Q: What is the target?

A: It is copper resistance protein C, a bacterial copper-binding protein. The site is a stretch of beta-sheet and its adjoining loops, and the binder is a helical minibinder of 65 residues.

Q: These are the starting sequences.

Target: MKIPSLVSGLALAAVGVTASAHAHLQKASPADGSVVTTSPSRIVLNFSEAARLTAASIQKGEQPRQNLKPLPASAAQQLSVPLPRLTPGSYSVSWRVVSADGHVMSGTLRFTLAPERAAEHPTQH

Binder: QFDFDENDRLFFRVVLDLYLRRLRERGRRPSPRGVRRFIRAIERALRRGGDFEFLEDIFASIFDQ

Here is the predicted structure of the unmutated complex.
């Protein structure tokens, strides 16, 4: 038993997984570790069971963390939160949910916004 | 002494509502002592930056009965 499921390479993943809760993050958009070329309009979190999102925040690099609003008013398996227009850089999104059975889960996902270079660098042919 | 932001207040309300609902579903009434104990536990977790491991002990005690 020296091989904890924590060691699943997903310890780097969106969930930080060793939580034994009924609700865990299955999928995120943007995906954890991804590079996107356009500013995403929202964060979408898909959980294994319905949960209520009680906190969401975003941080660019090491700048002050900024709370996201509005949060969904109800518990759901798919939770989305609108994003402001982002500028190029690295981002960290932190979230906290409460499942219907009372488990509290939190996590962080990271993505990078890197605009398409062809549009920024006029081609000389 | 209670210095929480807007998300902390939302979390508090959501978790307290769940606690009271679970008591009601199990035919139990909240006691003043039980509610104060639960409220203090939430406040402590929020002061520690969202470490909620001990809240699960309280929930398990109530909801697994």

How do they meet?

A: The binder's first helix lies across target R52, T54, A55, R96, V98 and V104 and reaches the loop at A100 and D101. Binder F52, E56 and F59 meet target G102 to V104. All structures here are computer models, and every effect on binding is predicted from them, not measured.

Q: The first candidate has N to Q at position 7, where the binder's asparagine rests against target A55. What happens?

A: Computed binding goes up, and this becomes the baseline, the design that new replacements are made on and compared with. The binder settles differently, with Q7 touching target A55, N67 and L71 and hydrogen bonding to the backbone of A56 and L68. Binder D5 also gains a hydrogen bond to target N67. Glutamine's extra methylene probably lets the amide reach backbone groups that asparagine cannot.

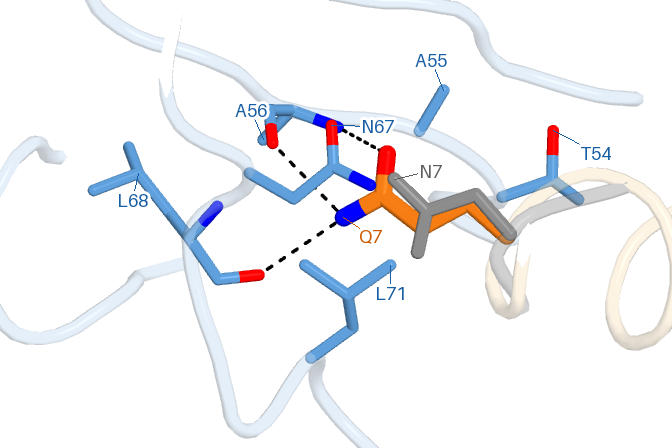
N to Q at position 7 near target A55, A56, N67, L68 and L71, with the old binder laid onto the new pose, the old side chain gray, the new one orange and target residues blue. Dashes in these pictures mark polar contacts in a single prediction; only those that persist from model to model count as bonds in the text.

Q: What about L to P at position 10 with G to I at position 34? L10 leans on target T54, while G34 has no lasting contact.

A: The modelled interaction gets much weaker, and the binder cannot be placed reliably. Proline lacks a backbone NH and may disrupt the first helix, though the bulk added at position 34 could also disturb the fold.

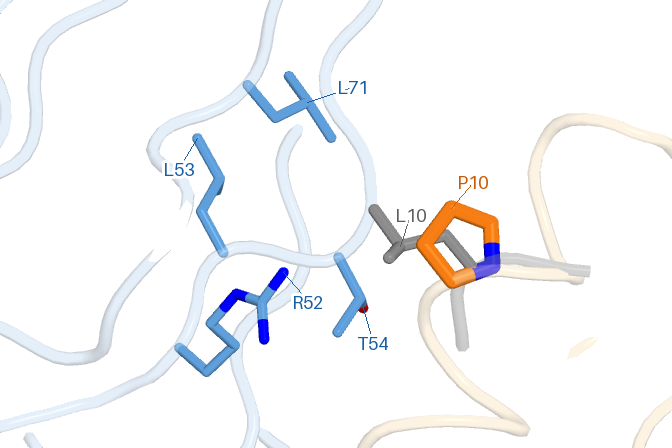
L to P at position 10, overlaid on the earlier pose, near target R52, L53, T54 and L71.

Q: Binder E56 touches target H103 and hydrogen bonds to the backbone of V104. How does E to R at position 56 fare?

A: It is predicted to be neutral, so the baseline stays. R56 still touches H103 but loses the hydrogen bond, suggesting that neither that bond nor the negative charge is essential.

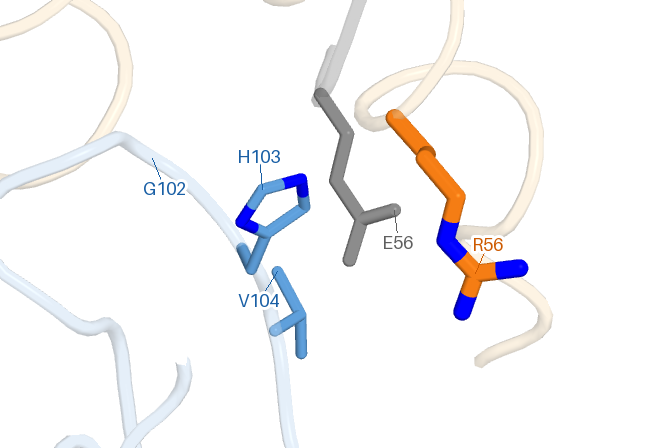
E to R at position 56 beside target G102, H103 and V104.

Q: Next come V to A at position 14, R to K at position 28 and I to N at position 58. Only V14 steadily touches the target, at R52 and T54.

A: Computed binding drops sharply, with no dependable placement. Alanine may leave a gap over the sheet, and asparagine may weaken the binder's own packing, but the effects cannot be separated.

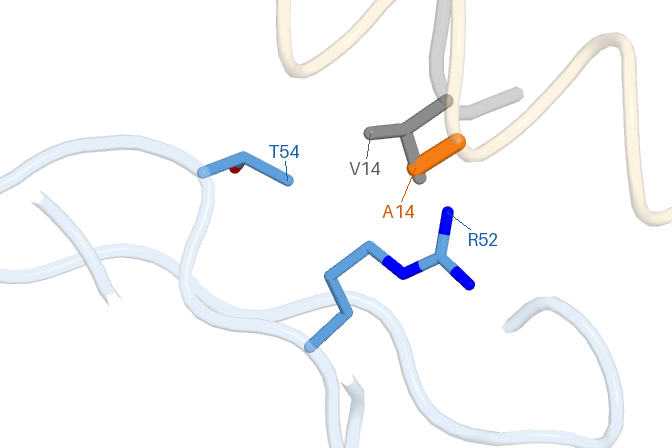
V to A at position 14 facing target R52 and T54.

Q: And S to T at position 31, D to R at position 57 and S to R at position 61, none in steady contact with the target?

A: The candidate scores about level with the baseline and is not kept. The binder moves somewhat, but the new side chains also stay off the target, which may be why the added positive charge matters little.

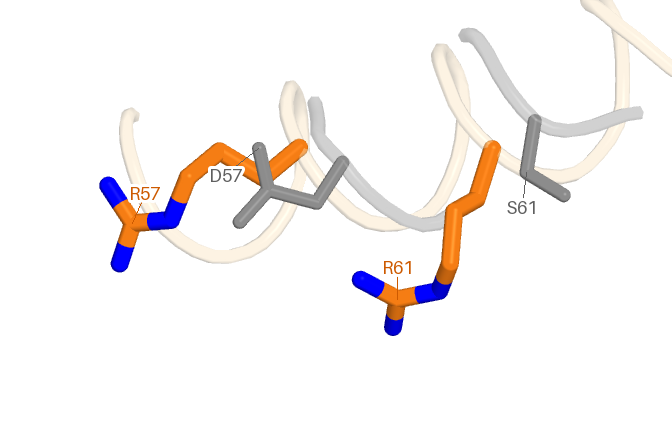
D to R at position 57 and S to R at position 61, with the old binder laid onto the new pose.

Q: Suppose we make V to D at position 14, E to L at position 53 and I to Y at position 58. V14 meets target R52 and T54; the others have no regular contact.

A: Together they are predicted to diminish binding greatly, and the binding geometry becomes uncertain. Aspartate might seem a partner for R52, but burying its charge could be costly. The other replacements may share the blame.

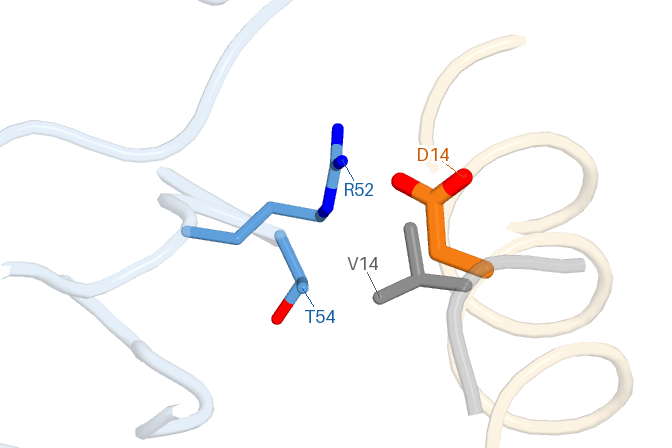
V to D at position 14 next to target R52 and T54.

Q: What of E to L at position 6, Q to R at position 7 and D to E at position 57? In the baseline, only Q7 holds the target, through A55, A56, N67, L68 and L71.

A: This scores far below the baseline, without a trustworthy model of the complex. Arginine is larger and cannot accept hydrogen bonds as an amide does, so it may not suit that spot, although it is not tested alone.

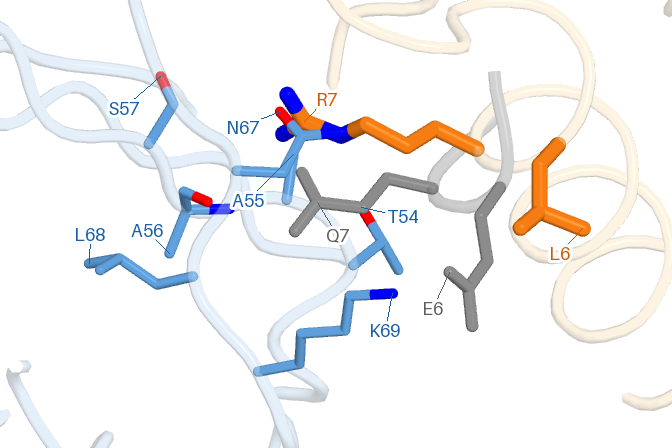
Q to R at position 7 and E to L at position 6, overlaid on the earlier pose, near target A55, A56, N67, L68 and K69.

Q: Binder F52, in a loop, lies against target V104. What does F to V at position 52 do?

A: Computed binding hardly changes, and the baseline stands. The binder repositions so that V52 touches target V104 and M105, and binder L55 meets target G102. These contacts may offset the lost ring.

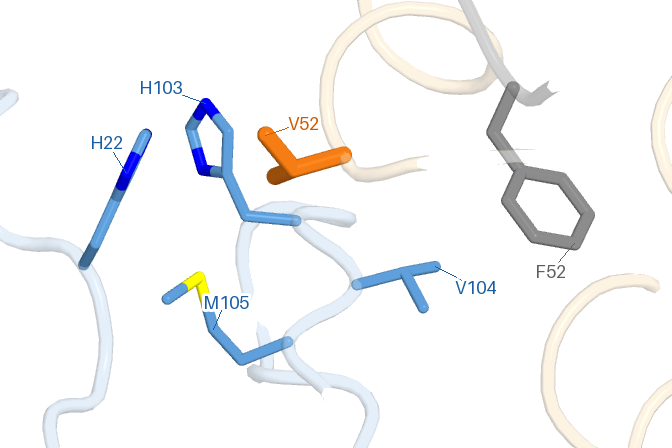
F to V at position 52 near target H103, V104 and M105, with the old binder laid onto the new pose.

Q: How about D to E at position 57 alone, where there is no stable contact?

A: The predicted effect is neutral, and it is not carried forward. Despite some movement of the binder, E57 keeps the same charge and finds no target partner.

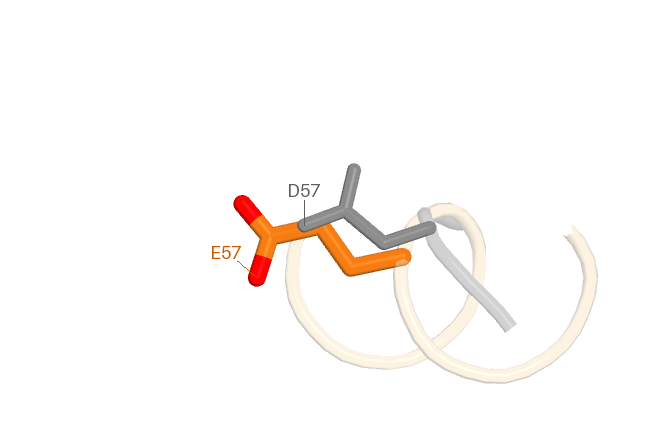
D to E at position 57, with the old binder laid onto the new pose.

Q: Binder F11 covers target T54, R96, V98 and V104. What follows from F to V at position 11?

A: The modelled interaction gets far weaker, with no clear way for the binder to sit. This replacement is made alone, so the loss belongs to it. Valine is short and branches close to the backbone, so it probably fills this patch poorly and suits the helix less.

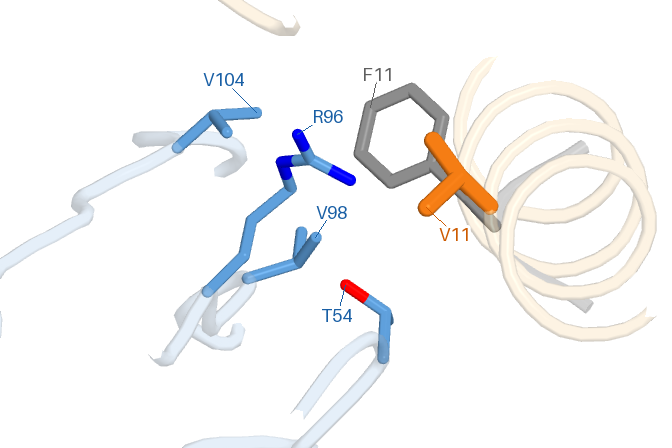
F to V at position 11 over target T54, R96, V98 and V104.

Q: Now take F to S at position 11, Y to L at position 19 and I to T at position 58. F11 covers that same patch, and the others lack steady contacts.

A: The set is predicted to be deleterious and is dropped. The binder shifts, and S11 hydrogen bonds to target T54 and R96. Those bonds may partly repay the lost hydrophobic contact, something valine cannot do, though the accompanying replacements blur the comparison.

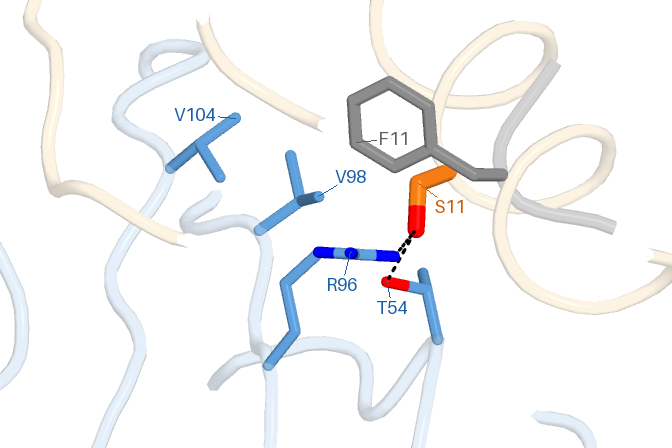
F to S at position 11 with target T54, R96, V98 and V104.

Q: What about L to F at position 10, V to H at position 14 and Y to I at position 19? L10 touches target T54, V14 touches R52 and T54, and Y19 has no firm contact.

A: Computed binding falls steeply, and no convincing arrangement emerges. Rings on successive helical turns may crowd the surface around T54, but no single replacement can be blamed.

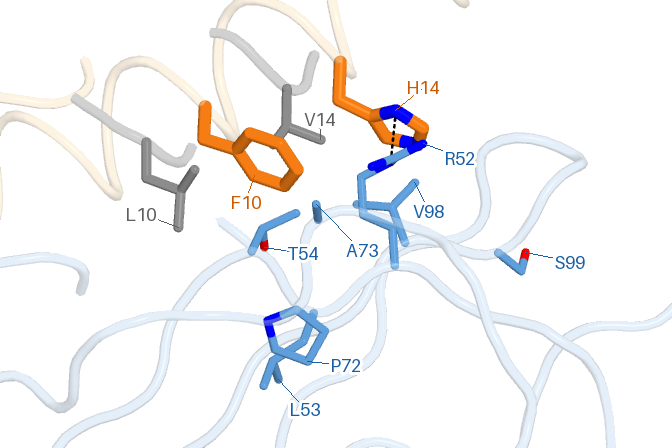
L to F at position 10 and V to H at position 14 near target R52, L53, T54 and V98.

Q: Binder F54 makes no consistent target contact. How does F to N at position 54 do?

A: It scores about the same as the baseline, which remains. N54 also stays clear of the target, and the ring seems dispensable for the modelled interface.

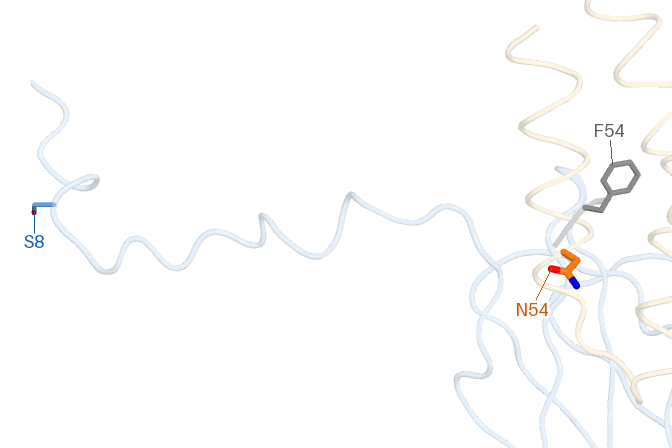
F to N at position 54, with target S8 nearby.

Q: Consider V to L at position 15 and L to I at position 18. V15 touches target V98, while L18 only grazes S99, A100 and G102.

A: The pair is predicted to boost binding and becomes the baseline. L15 stays on V98, I18 sits against G102, and binder R21 gains a hydrogen bond to the backbone of target A100. The reshaped hydrophobic face probably fits this loop more closely, though the credit cannot be divided.

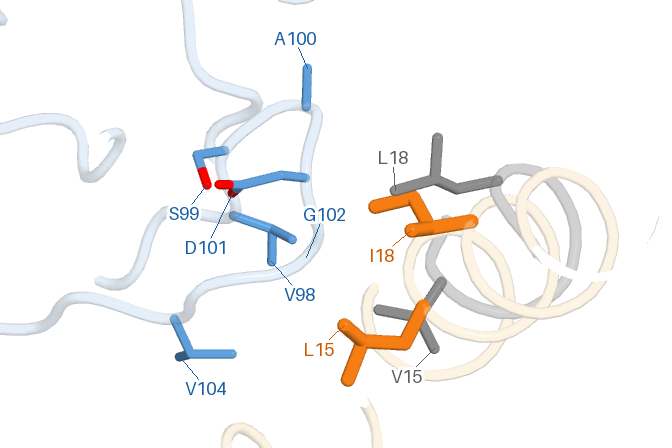
V to L at position 15 and L to I at position 18 beside target V98, S99, A100 and G102.

Q: Binder F59 rests on target G102. What comes of F to Y at position 59?

A: The modelled interaction gets stronger, and Y59 joins the baseline. The ring keeps its contact and adds a hydrogen bond to the G102 backbone. Glycine leaves its backbone accessible, which plausibly suits a ring tipped with a hydroxyl.

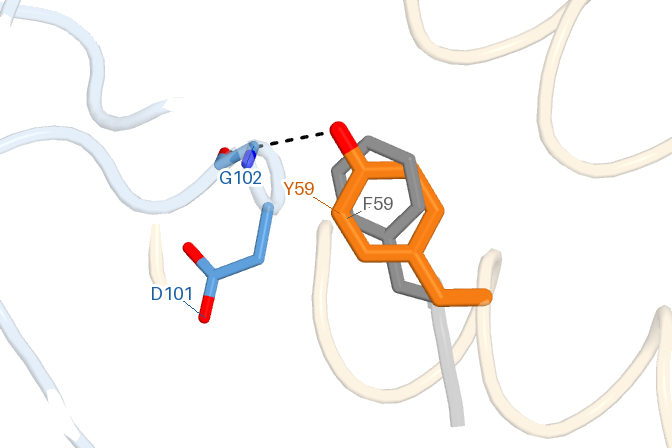
F to Y at position 59 beside target D101 and G102.

Q: And D to E at position 3, in a binder loop with no persistent contact?

A: Computed binding is essentially unchanged, so D3 stays. The longer acid does not engage the target either.

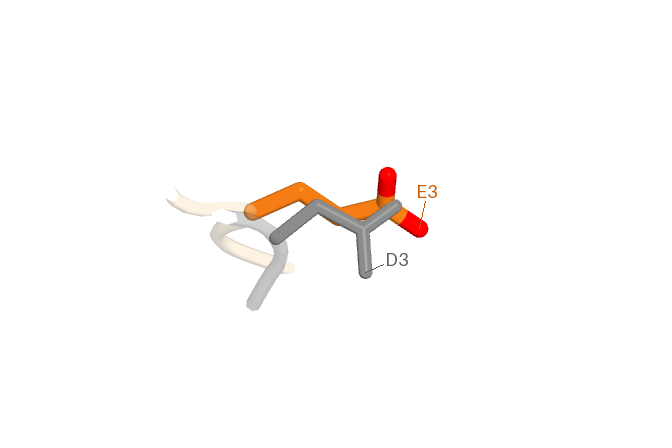
D to E at position 3, with no target residue close by.

Q: What about Q to N at position 7, L to Q at position 46 and E to N at position 56? Q7 holds target A55, A56, N67, L68 and L71, L46 brushes R96, and E56 touches and hydrogen bonds to H103.

A: They are predicted to be strongly deleterious. N7 retains only A55, and binder D5 loses its bond to target N67. Q46 is out of contact, and N56 touches H103 without the hydrogen bond. Binder I18 picks up target A100 and D101, apparently too little to compensate. Undoing the earlier gain at position 7 likely contributes, as may a polar residue at position 46.

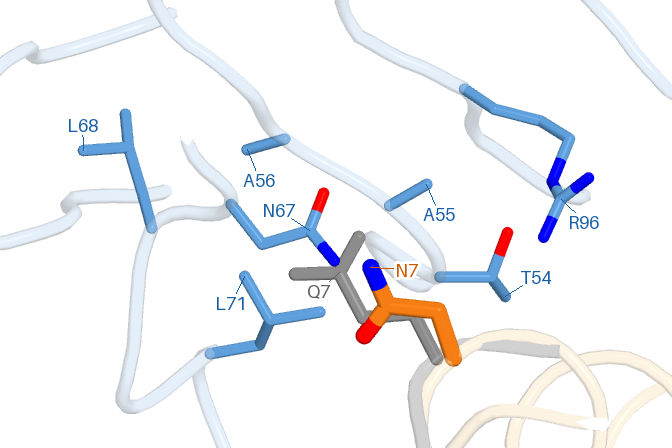
Q to N at position 7 near target A55, A56, N67, L68 and L71.

Q: Then there are F to L at position 11, R to K at position 22 and S to R at position 61. F11 covers target T54, R96, V98 and V104, R22 hydrogen bonds to the D101 backbone, and S61 is off the interface.

A: This candidate scores above the baseline and replaces it. L11 touches T54 and R96, while binder L15 extends to target V104 and the backbone of binder Q7 hydrogen bonds to target R96. K22 keeps the bond to D101 and also lies against it; R61 has no steady partner. Leucine, longer than valine and more hydrophobic than serine, may fill enough of the patch while letting its neighbors settle closer. Its own share of the gain is unknown.

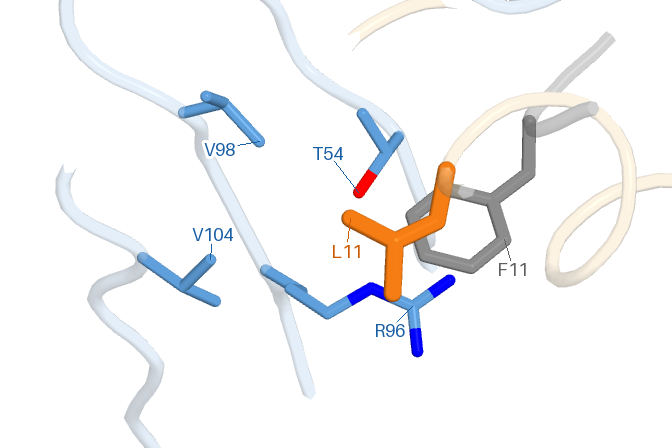
F to L at position 11 over target T54, R96, V98 and V104.

Q: What does S to T at position 31 do alone, in a binder loop without steady contacts?

A: It is predicted to be neutral and is left out. T31 likewise stays off the target.

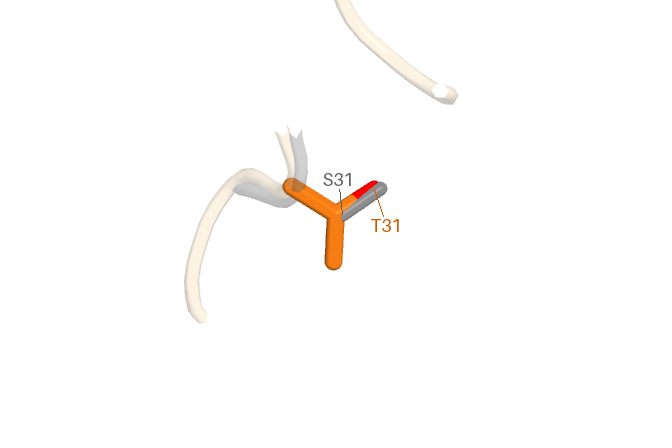
S to T at position 31, with the old binder laid onto the new pose.

Q: Which design is best overall?

A: The one carrying Q7, L11, L15, I18, K22, Y59 and R61. Its computed binding is far above the start, and its interface is modelled with confidence.

Final sequence: QFDFDEQDRLLFRVLLDIYLRKLRERGRRPSPRGVRRFIRAIERALRRGGDFEFLEDIYARIFDQ

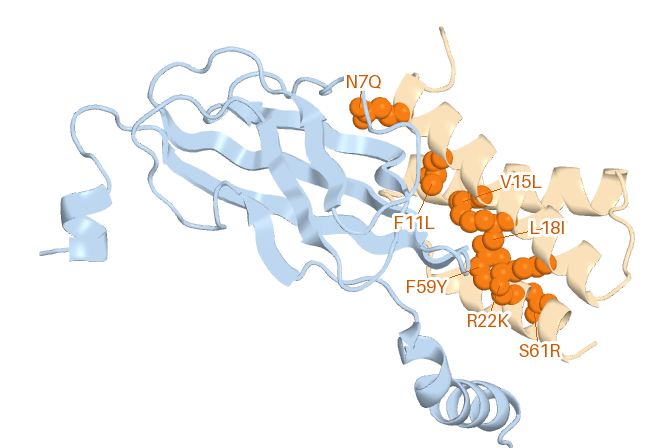
The final complex, with the target pale blue, the binder pale orange and side chains that differ from the start as orange spheres.

Q: What does this target want from a binder?

A: The predictions favor a helix with an aliphatic face: binder L10, L11, V14 and L15 over target R52, T54, R96, V98 and V104, and I18 against G102. Around that face they favor polar groups that reach the target's backbone: glutamine at position 7 for A56 and L68, tyrosine at position 59 for G102, and R21 and K22 for A100 and D101. Binder D5 adds a hydrogen bond to target N67, and binder D8 a salt bridge to target R96. Q7 and Y59 have the clearest support, since each improves computed binding alone.

The predictions disfavor valine at position 11. With less certainty, because other replacements accompany them, they also disfavor serine there, asparagine or arginine at position 7, proline or phenylalanine at position 10, and alanine, aspartate or histidine at position 14. Every candidate altering binder I58 also scores lower, so it is prudent to keep it. Binder positions 3, 31, 52, 54, 56 and 57 tolerate the replacements tried singly, with no predicted gain.